Designing an antibody Fv against a SnoaL-like domain protein

The target, from Rhodobacterales, is: MTTERARRVEWMAKEHAAAWSEGASQKIAELFAEHGTISVNGGEPHVGRAAIGENAKELLATFPGLVVHCRETRHAGDRAVFIWTLEGNHAETGNFVSLAGWHEWELNDDMQVKRCCGFFDAGDLERQIKGK

The starting antibody is: VH: QVQLVQSGAEVKKPGASVKVSCKASGYDFTKNIMHWVRQAPGQGLEWMGETYLNTGEATYNEKFKGKATMTRDTSTSTAYMELSSLRSEDTAVYYCTIFFRFTDGASYWGQGTLVTVSS VL: DIVMTQTPLSLSVTPGQPASISCRSSQSSSFFDVFDYFEWYLQKPGQSPKLLIYKATDRASGVPDRFSGSGSGTDFTLKISRVEAEDVGVYYCFQKKSSSSTFGQGTKLEIK

In silico complex, binder last:
């Protein structure tokens, strides 16, 4: 029961990381419930699979060859944490970025993400984009 | 020097198509996003969509989905915007533009292409 | 579906006086909360538009320091500390947000 849920959460995180690494924006959005949300660093949420997919397309085009790794997962009840790393080259500057962060997930009864909050060091990302 | 040079003015009949080109020079073509903006006579600027020049993926203003097609050819450093099923209200100047947000904060605009649609 | 409201739509200013243009968006333009994808453009008569301000507050290359931008989230302001004759034209705010980028209606600035 708890072990099965832990294994399912880990599988979800690894599949999500693979979808990002494959550039599969529709597959990225399919992690989420139909009206699910994602916000980044406490910003305004993207609501629904269509908006999430369009946001993913923008990020994927900004970092061609983007690779996301699932490093760890945690779960408690309907809550999960997906600890990731992300790397790629910025489309405008060509500079390599390597970023560590996490997602906090709230899951519905069908094990879809109804609410996601992403966190990472935004200042560090900007420095790396500029080559600093 | 960064430069965007657009194709010349066109006169079209309703129902026809037009393909505007934008040839870029002076920078690594795949390292930017090409935006397309139109301006009807006496009107404001209207964002039509963009092409990520690295991947060729385009994103459209909802108003232009199914009407505009934005592409690029990396071998000639040229972006294209094609409009189908032209109507008289499509008469406008069409601009291509790029912006270097993370390098020098400079934007570059094509000279504009007048497309006139009349019967 | 972003609604951008720019005020005023027209300004008549005596040279040397300040001017202020406001832009309000129905949705925030922040990307990764690092980048406010909000810009101000000036289109002088008979010319292509020219970038004045990007990231809401940063002056574009070659733009005089009498131009300043402020704001975040949904409310943004362009200020001209002392208007000069060369500043005439139409000012546009612009917001980039995923697939919903939008210009404001424009503000025509004229010398009185």
């Amino acid at each position: 029961m708890t072990t099965e849920r832990a294994r399912r959460v880990e599988w979800m995180a690894k599949e999500h990381a693979a979808a990002w690494s494959e550039g599969a924006s529709q597959k990225i959005a399919e992690l989420f419930a139909e009206h699910g949300t994602i916000s980044v660093n406490g910003g305004e949420p993207h609501v629904g699979r269509a908006a999430i997919g369009e946001n993913a397309k923008e990020l994927l085009a900004t970092f061609p060859g983007l690779v996301v790794h699932c490093r760890e997962t945690r779960h408690a009840g309907d809550r999960a944490v997906f600890i990731w790393t992300l790397e790629g080259n910025h489309a405008e500057t060509g500079n390599f970025v390597s970023l560590a962060g996490w997602h906090e997930w709230e899951l519905n009864d069908d094990m879809q993400v109804k609410r996601c909050c992403g966190f990472f060091d935004a200042g560090d990302l900007e420095r790396q984009i500029k080559g600093k | 020097q960064v430069q965007l040079v657009q194709s010349g003015a066109e006169v079209k009949k309703p129902g026809a198509s037009v393909k505007v080109s934008c040839k870029a020079s002076g920078y690594d073509f795949t390292k930017n996003i090409m935006h397309w903006v139109r301006q009807a006579p006496g009107q404001g600027l209207e964002w039509m969509g963009e092409t990520y020049l690295n991947t060729g993926e385009a994103t459209y203003n909802e108003k232009f989905k199914g009407k505009a097609t934005m592409t690029r050819d990396t071998s000639t450093s040229t972006a294209y915007m094609e409009l189908s099923s032209l109507r008289s209200e499509d008469t406008a100047v069409y601009y291509c533009t790029i912006f270097f947000r993370f390098t020098d904060g400079a934007s570059y605009w094509g000279q504009g292409t007048l497309v006139t649609v009349s019967s | 579906d972003i609604v951008m409201t720019q005020t005023p739509l027209s300004l008549s200013v005596t040279p040397g006086q300040p001017a202020s243009i406001s832009c309000r968006s129905s949705q925030s333009s922040s990307f990764f909360d690092v980048f406010d994808y909000f810009e101000w453009y000036l289109q002088k008569p008979g010319q292509s538009p020219k970038l004045l301000i990007y990231k809401a507050t940063d002056r574009a290359s070659g733009v005089p320091d009498r131009f300043s931008g402020s704001g975040s989230g949904t409310d943004f302001t362009l200020k001209i500390s002392r208007v000069e004759a060369e500043d005439v034209g139409v000012y546009y705010c612009f917001q980039k947000k995923s697939s919903s980028s939008t210009f404001g209606q424009g503000t025509k600035l004229e010398i009185k």

The site spans a helix around Glu58, a loop around Glu92 and another helix around Glu126. Antibody residues carry the label VH or VL, and unlabelled residues are the target's. Numbering is sequential along each chain. All structures and outcomes here are computed, and none has been tested by experiment.

Suppose phenylalanine goes in place of VH Tyr52 and serine in place of VL Asp33. Is binding predicted to drop? No, it stays about level. The ring still rests on Ala61 and now meets Glu58, while serine gives up a hydrogen bond to the Gly43 backbone. Neither the tyrosine hydroxyl nor that bond seems essential. The starting design stands.

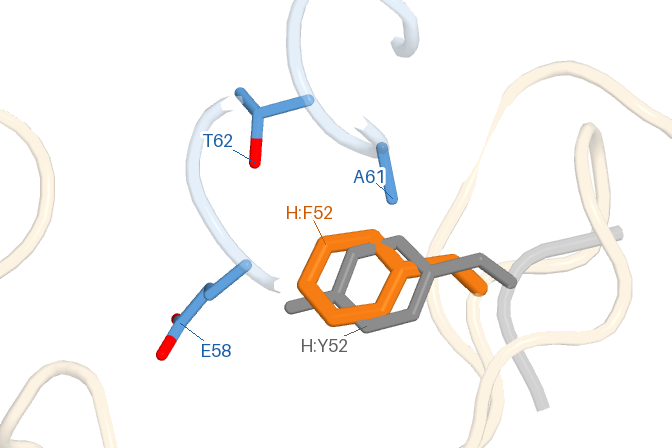
Phenylalanine (orange) in place of VH Tyr52 (gray), with the target's Glu58, Ala61 and Thr62 in blue. In every panel, a dashed line is a polar contact in that particular model; the description keeps to bonds found in a majority of the models.

Does serine in place of VL Asp33, with tyrosine in place of VL Lys55, impair predicted binding? Yes, severely, and no reliable binding position emerges. Since the serine was just tolerated, suspicion falls on losing the lysine's salt bridge with Glu126.

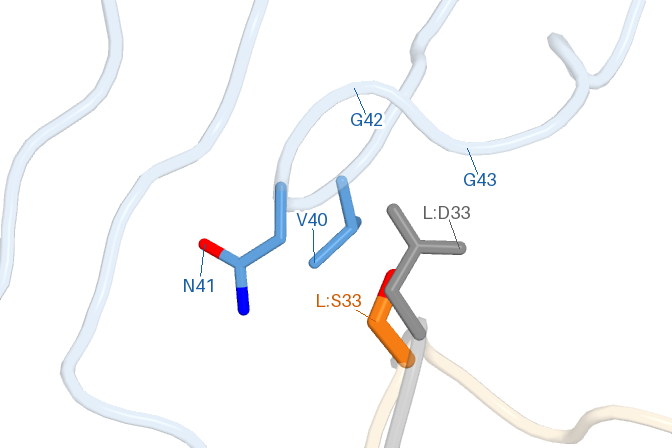
Serine in place of VL Asp33, near Val40, Asn41 and Gly43.

Which way does glycine in place of VH Asn32 push predicted binding? Upward. Asparagine only grazed Ala91, whereas glycine forms a backbone-to-backbone hydrogen bond with it, and VH Lys31 bonds to the Thr93 backbone. Removing the side chain probably lets the loops nestle together. This becomes the best design so far.

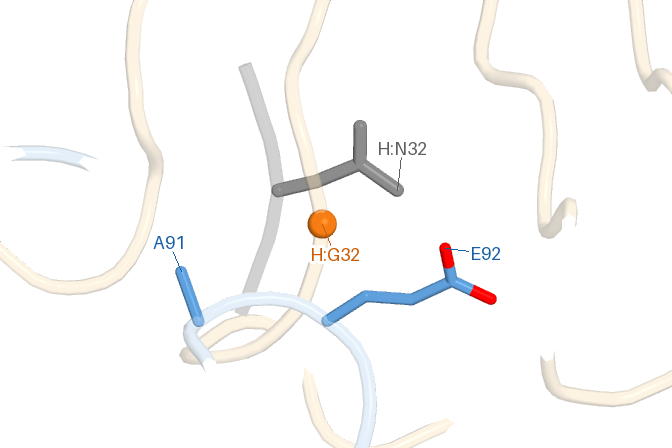
Glycine in place of VH Asn32, beside Ala91 and Glu92.

How does a variant with tyrosine in place of VH Asn54, isoleucine in place of VL Phe32 and glutamine in place of VL Lys97 compare? It is predicted to do far worse, with no dependable placement. The asparagine lay against Ala91, the phenylalanine against Val40, Asn55, Leu59 and Phe120, and the lysine hardly reached Glu58. Changed shapes may spoil the packing, but no single replacement can be blamed.

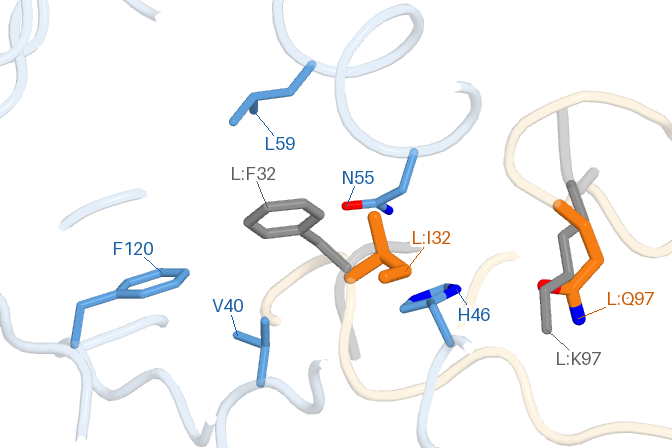
Isoleucine in place of VL Phe32 and glutamine in place of VL Lys97, laid onto the earlier pose near Val40, Asn55, Leu59 and Phe120.

Would you regret ordering glycine in place of VL Asp33? Probably, as predicted binding weakens. Aspartate packed against Val40 and Gly43, but glycine merely brushes Val40, and its neighbours lose contact with Glu44, Phe120 and Glu126. Given that serine was tolerated earlier, glycine's flexibility may be what unsettles this loop.

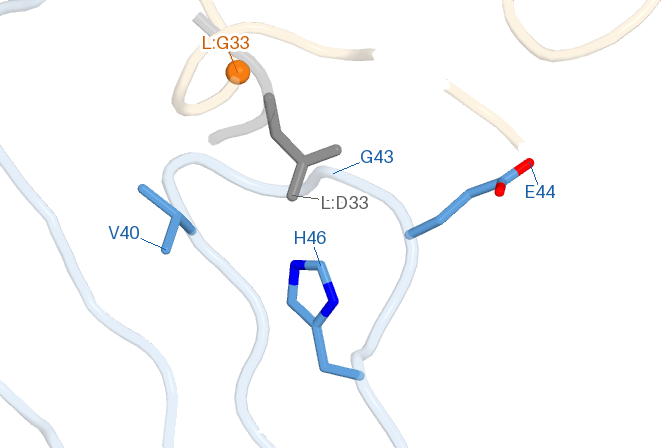
Glycine in place of VL Asp33, near Val40, Gly43 and Glu44.

Assume tyrosine in place of VH Asn54, threonine in place of VL Ser28 and tyrosine in place of VL Phe35. Is binding predicted to drop? Yes, sharply. The antibody shifts: VH residue 54 moves from Ala91 to Pro64, VL residue 28 leaves Glu44, and VL residue 35 leaves Glu126 and Ile129. Backbone bonds to Ala91 and Glu92 also go. Both variants with VH Tyr54 fare badly, hinting that it is too bulky, though neither isolates it.

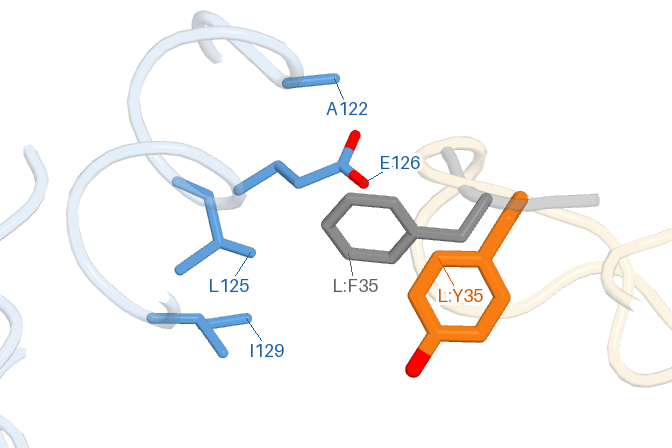
Tyrosine in place of VL Phe35, near Leu125, Glu126 and Ile129.

Do leucine in place of VH Phe100 and isoleucine in place of VH Phe102 impair predicted binding? Yes, greatly. Leucine scarcely reaches Glu92, where the ring had packed. Isoleucine keeps the backbone bond to Glu92 but loses His90, Glu126, Ile129 and Lys130. A short, branched side chain apparently cannot span from loop to helix.

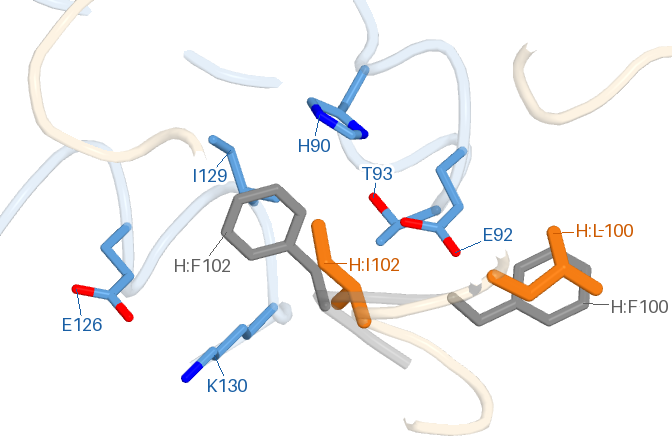
Isoleucine in place of VH Phe102 and leucine in place of VH Phe100, near His90, Glu92 and Ile129.

Where do glutamine in place of VH Glu57, methionine in place of VL Phe32 and leucine in place of VL Lys55 push predicted binding? Far downward, leaving no trustworthy pose. The glutamate only skimmed Ala61, but the well-packed ring and the lysine's charge are both gone. Losing the Glu126 salt bridge is again a plausible contributor.

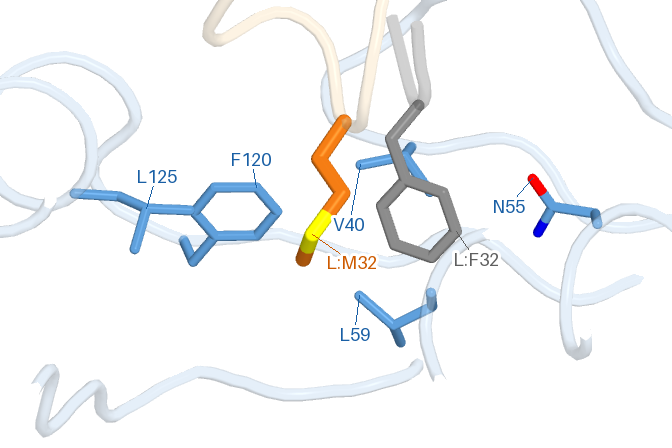
Methionine in place of VL Phe32, near Val40, Leu59 and Phe120.

How do tyrosine in place of VH Gly32 and alanine in place of VL Phe35 measure up? They are predicted to fall far short of the best design so far. The pose moves, with tyrosine bonding to the backbone of Glu92 instead of Ala91, and alanine giving up the packing on Glu126 and Ile129. Added bulk at one spot and a gap at the other may outweigh a new salt bridge from VH Arg101 to Glu92.

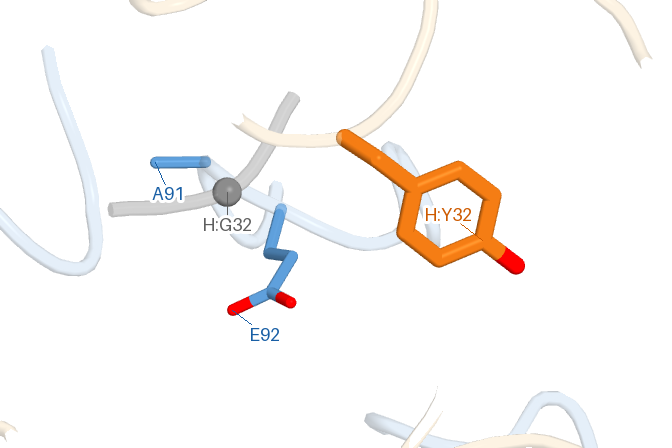
Tyrosine in place of VH Gly32, beside Ala91 and Glu92.

Would you regret histidine in place of VH Ile33, aspartate in place of VL Ser30 and leucine in place of VL Phe32? No, predicted binding improves. The antibody resettles, and leucine trades the ring's hydrophobic contacts for packing and a backbone bond at Asn41. Histidine lightly touches Glu58 and Thr62, while aspartate, like serine, makes no lasting contact. VH Gly32 loses its Ala91 bond, but VH Tyr52 gains Lys57 and Glu58, and VL Phe35 now lies on Glu58, Leu59 and Thr62. The gain may come from this overall fit, and all three replacements carry forward.

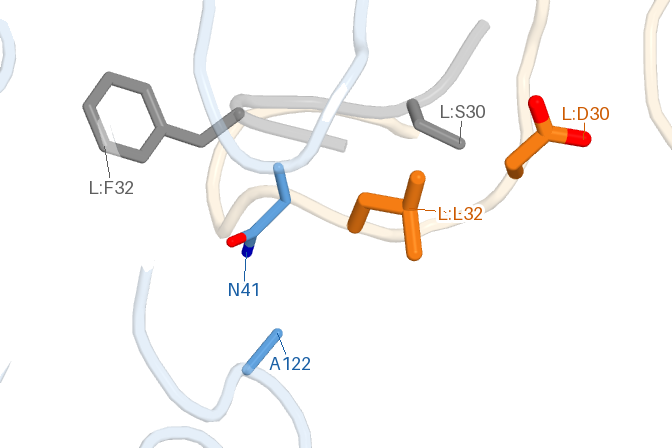
Leucine in place of VL Phe32 and aspartate in place of VL Ser30, near Asn41 and Ala122, with the old binder laid onto the new pose.

Suppose we put aspartate in place of VH Thr59, isoleucine in place of VH Phe102 and glycine in place of VL Leu32. Is binding predicted to drop? Yes, steeply. A hydrogen bond to Glu54 becomes a meeting of negative charges, isoleucine again misses His90, Ile129 and Lys130, and glycine loses the hold on Asn41. Each could contribute.

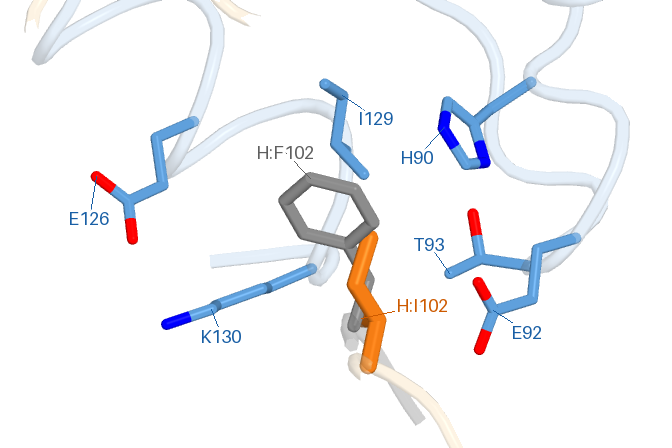
Isoleucine in place of VH Phe102, near His90, Glu92 and Ile129.

Do valine in place of VH Phe102, lysine in place of VL Phe35 and tyrosine in place of VL Lys96 impair predicted binding? Yes, heavily, and the placement becomes uncertain. The variant removes the rings that lay against Ile129 and Leu59, along with a salt bridge to Glu58, so it probably weakens both sides of the site.

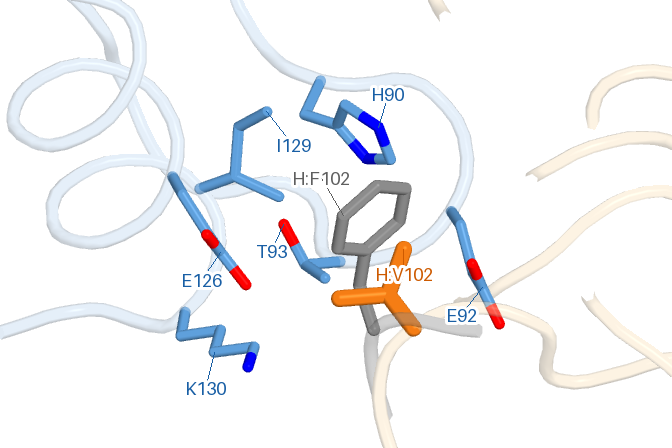
Valine in place of VH Phe102, near His90, Glu92 and Ile129.

In which direction does tryptophan in place of VH Phe102 move predicted binding? Hardly at all. It keeps the old contacts and adds Thr93 and Glu126, while VH Lys31 slips off Glu92 and VL Ser99 loses its bond to Glu58. A larger ring seems to fit without advantage, and it is not kept.

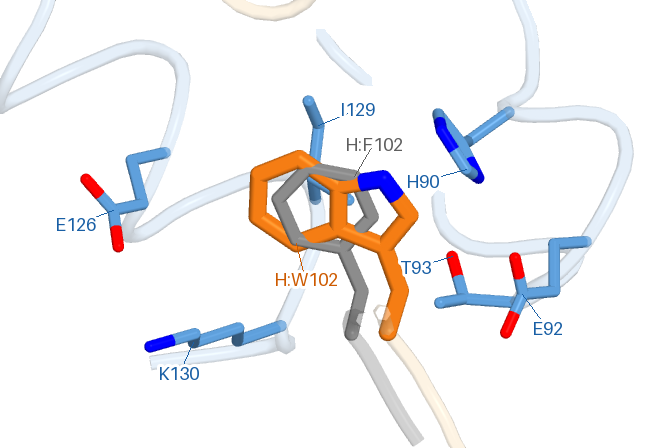
Tryptophan in place of VH Phe102, near His90, Thr93, Glu126 and Ile129.

How do tyrosine in place of VH Phe102 and tyrosine in place of VL Ser99 compare with the best design so far? They are predicted to outperform it. VH Tyr102 preserves the ring's contacts and adds Thr93. VL Tyr99 gives up serine's bond to the Glu54 backbone but keeps the one to Glu58, hydrogen bonds to His46, and packs against His46, Ala51, Glu54 and Asn55. This broader coverage likely helps, and both carry forward.

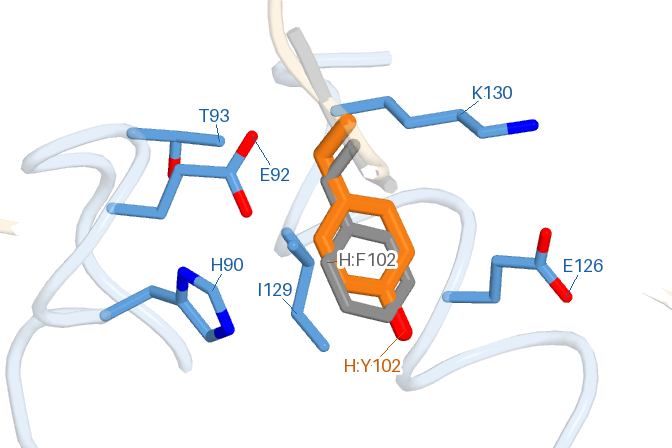
Tyrosine in place of VH Phe102, near His90, Glu92, Thr93 and Ile129.

Might you regret asparagine in place of VL Tyr37, alanine in place of VL Ser98 and serine in place of VL Tyr99? Probably, since predicted binding declines. In a shifted pose, asparagine gains a hydrogen bond to Glu58, but alanine loses the one to Asn55. Serine bonds to Glu54 yet leaves His46 and Ala51 uncovered, so the new polar contacts seem a poor trade.

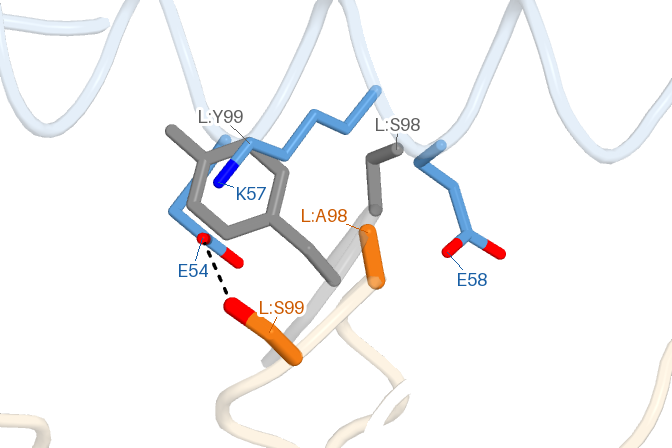
Serine in place of VL Tyr99 and alanine in place of VL Ser98, near Glu54, Lys57 and Glu58, with the old binder laid onto the new pose.

Assume valine in place of VH Glu57 and serine in place of VL Tyr99. Is binding predicted to drop? Yes, by a wide margin. Valine sits on Ala61 instead of Lys57, whose charge suited glutamate, and serine only just reaches Glu54 and Glu58. Both variants that remove VL Tyr99 lose ground, which supports its value without isolating it.

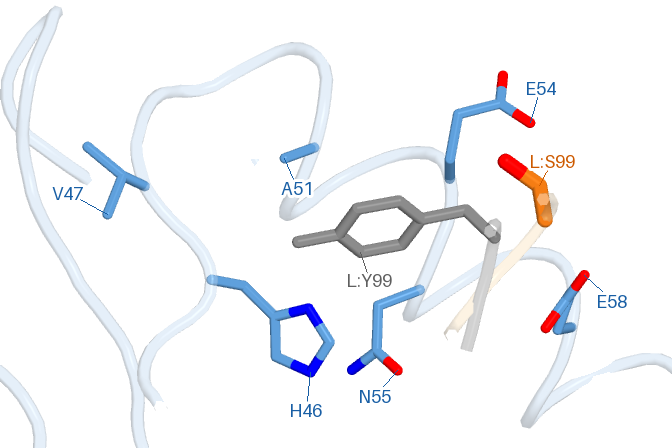
Serine in place of VL Tyr99, near His46, Ala51, Glu54 and Glu58.

The best design overall carries VH Gly32, His33 and Tyr102 with VL Asp30, Leu32 and Tyr99. It is predicted to bind far better than the start, with a confidently modelled interface.

Its sequence is: VH: QVQLVQSGAEVKKPGASVKVSCKASGYDFTKGHMHWVRQAPGQGLEWMGETYLNTGEATYNEKFKGKATMTRDTSTSTAYMELSSLRSEDTAVYYCTIFFRYTDGASYWGQGTLVTVSS VL: DIVMTQTPLSLSVTPGQPASISCRSSQSSDFLDVFDYFEWYLQKPGQSPKLLIYKATDRASGVPDRFSGSGSGTDFTLKISRVEAEDVGVYYCFQKKSYSSTFGQGTKLEIK

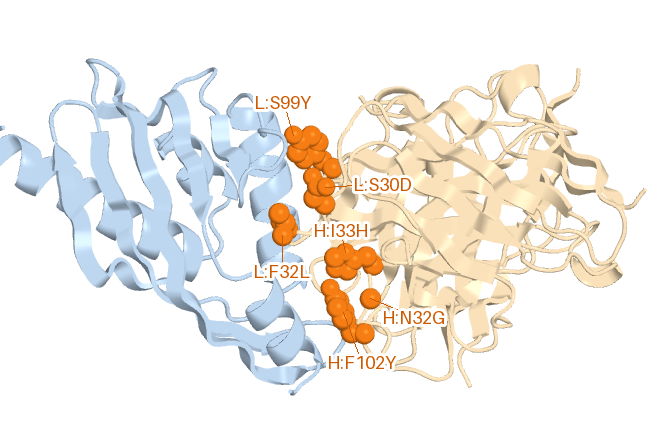
The final complex, with the target pale blue, the binder pale orange and the side chains that differ from the start as orange spheres.

The predictions favor an aromatic ring at VH 102, reaching from His90 to Ile129, while the backbone of VH 101 to 103 bonds to Glu92. They favor further rings at VH 52 against Ala61, VH 100 against Glu92, VL 35 against Leu59 and VL 99 between His46 and the Glu54 helix. Lysines at VL 55 and VL 96 answer Glu126 and Glu58. Glycine suits VH 32, leucine at VL 32 meets Asn41, and small polar residues at VH 59 and VL 98 supply hydrogen bonds.

The predictions argue against glycine at VL 33 and, less firmly because these came with other replacements, against branched aliphatic residues at VH 102, tyrosine at VH 32 or VH 54, a negative charge facing Glu54, and removing either salt-bridging lysine.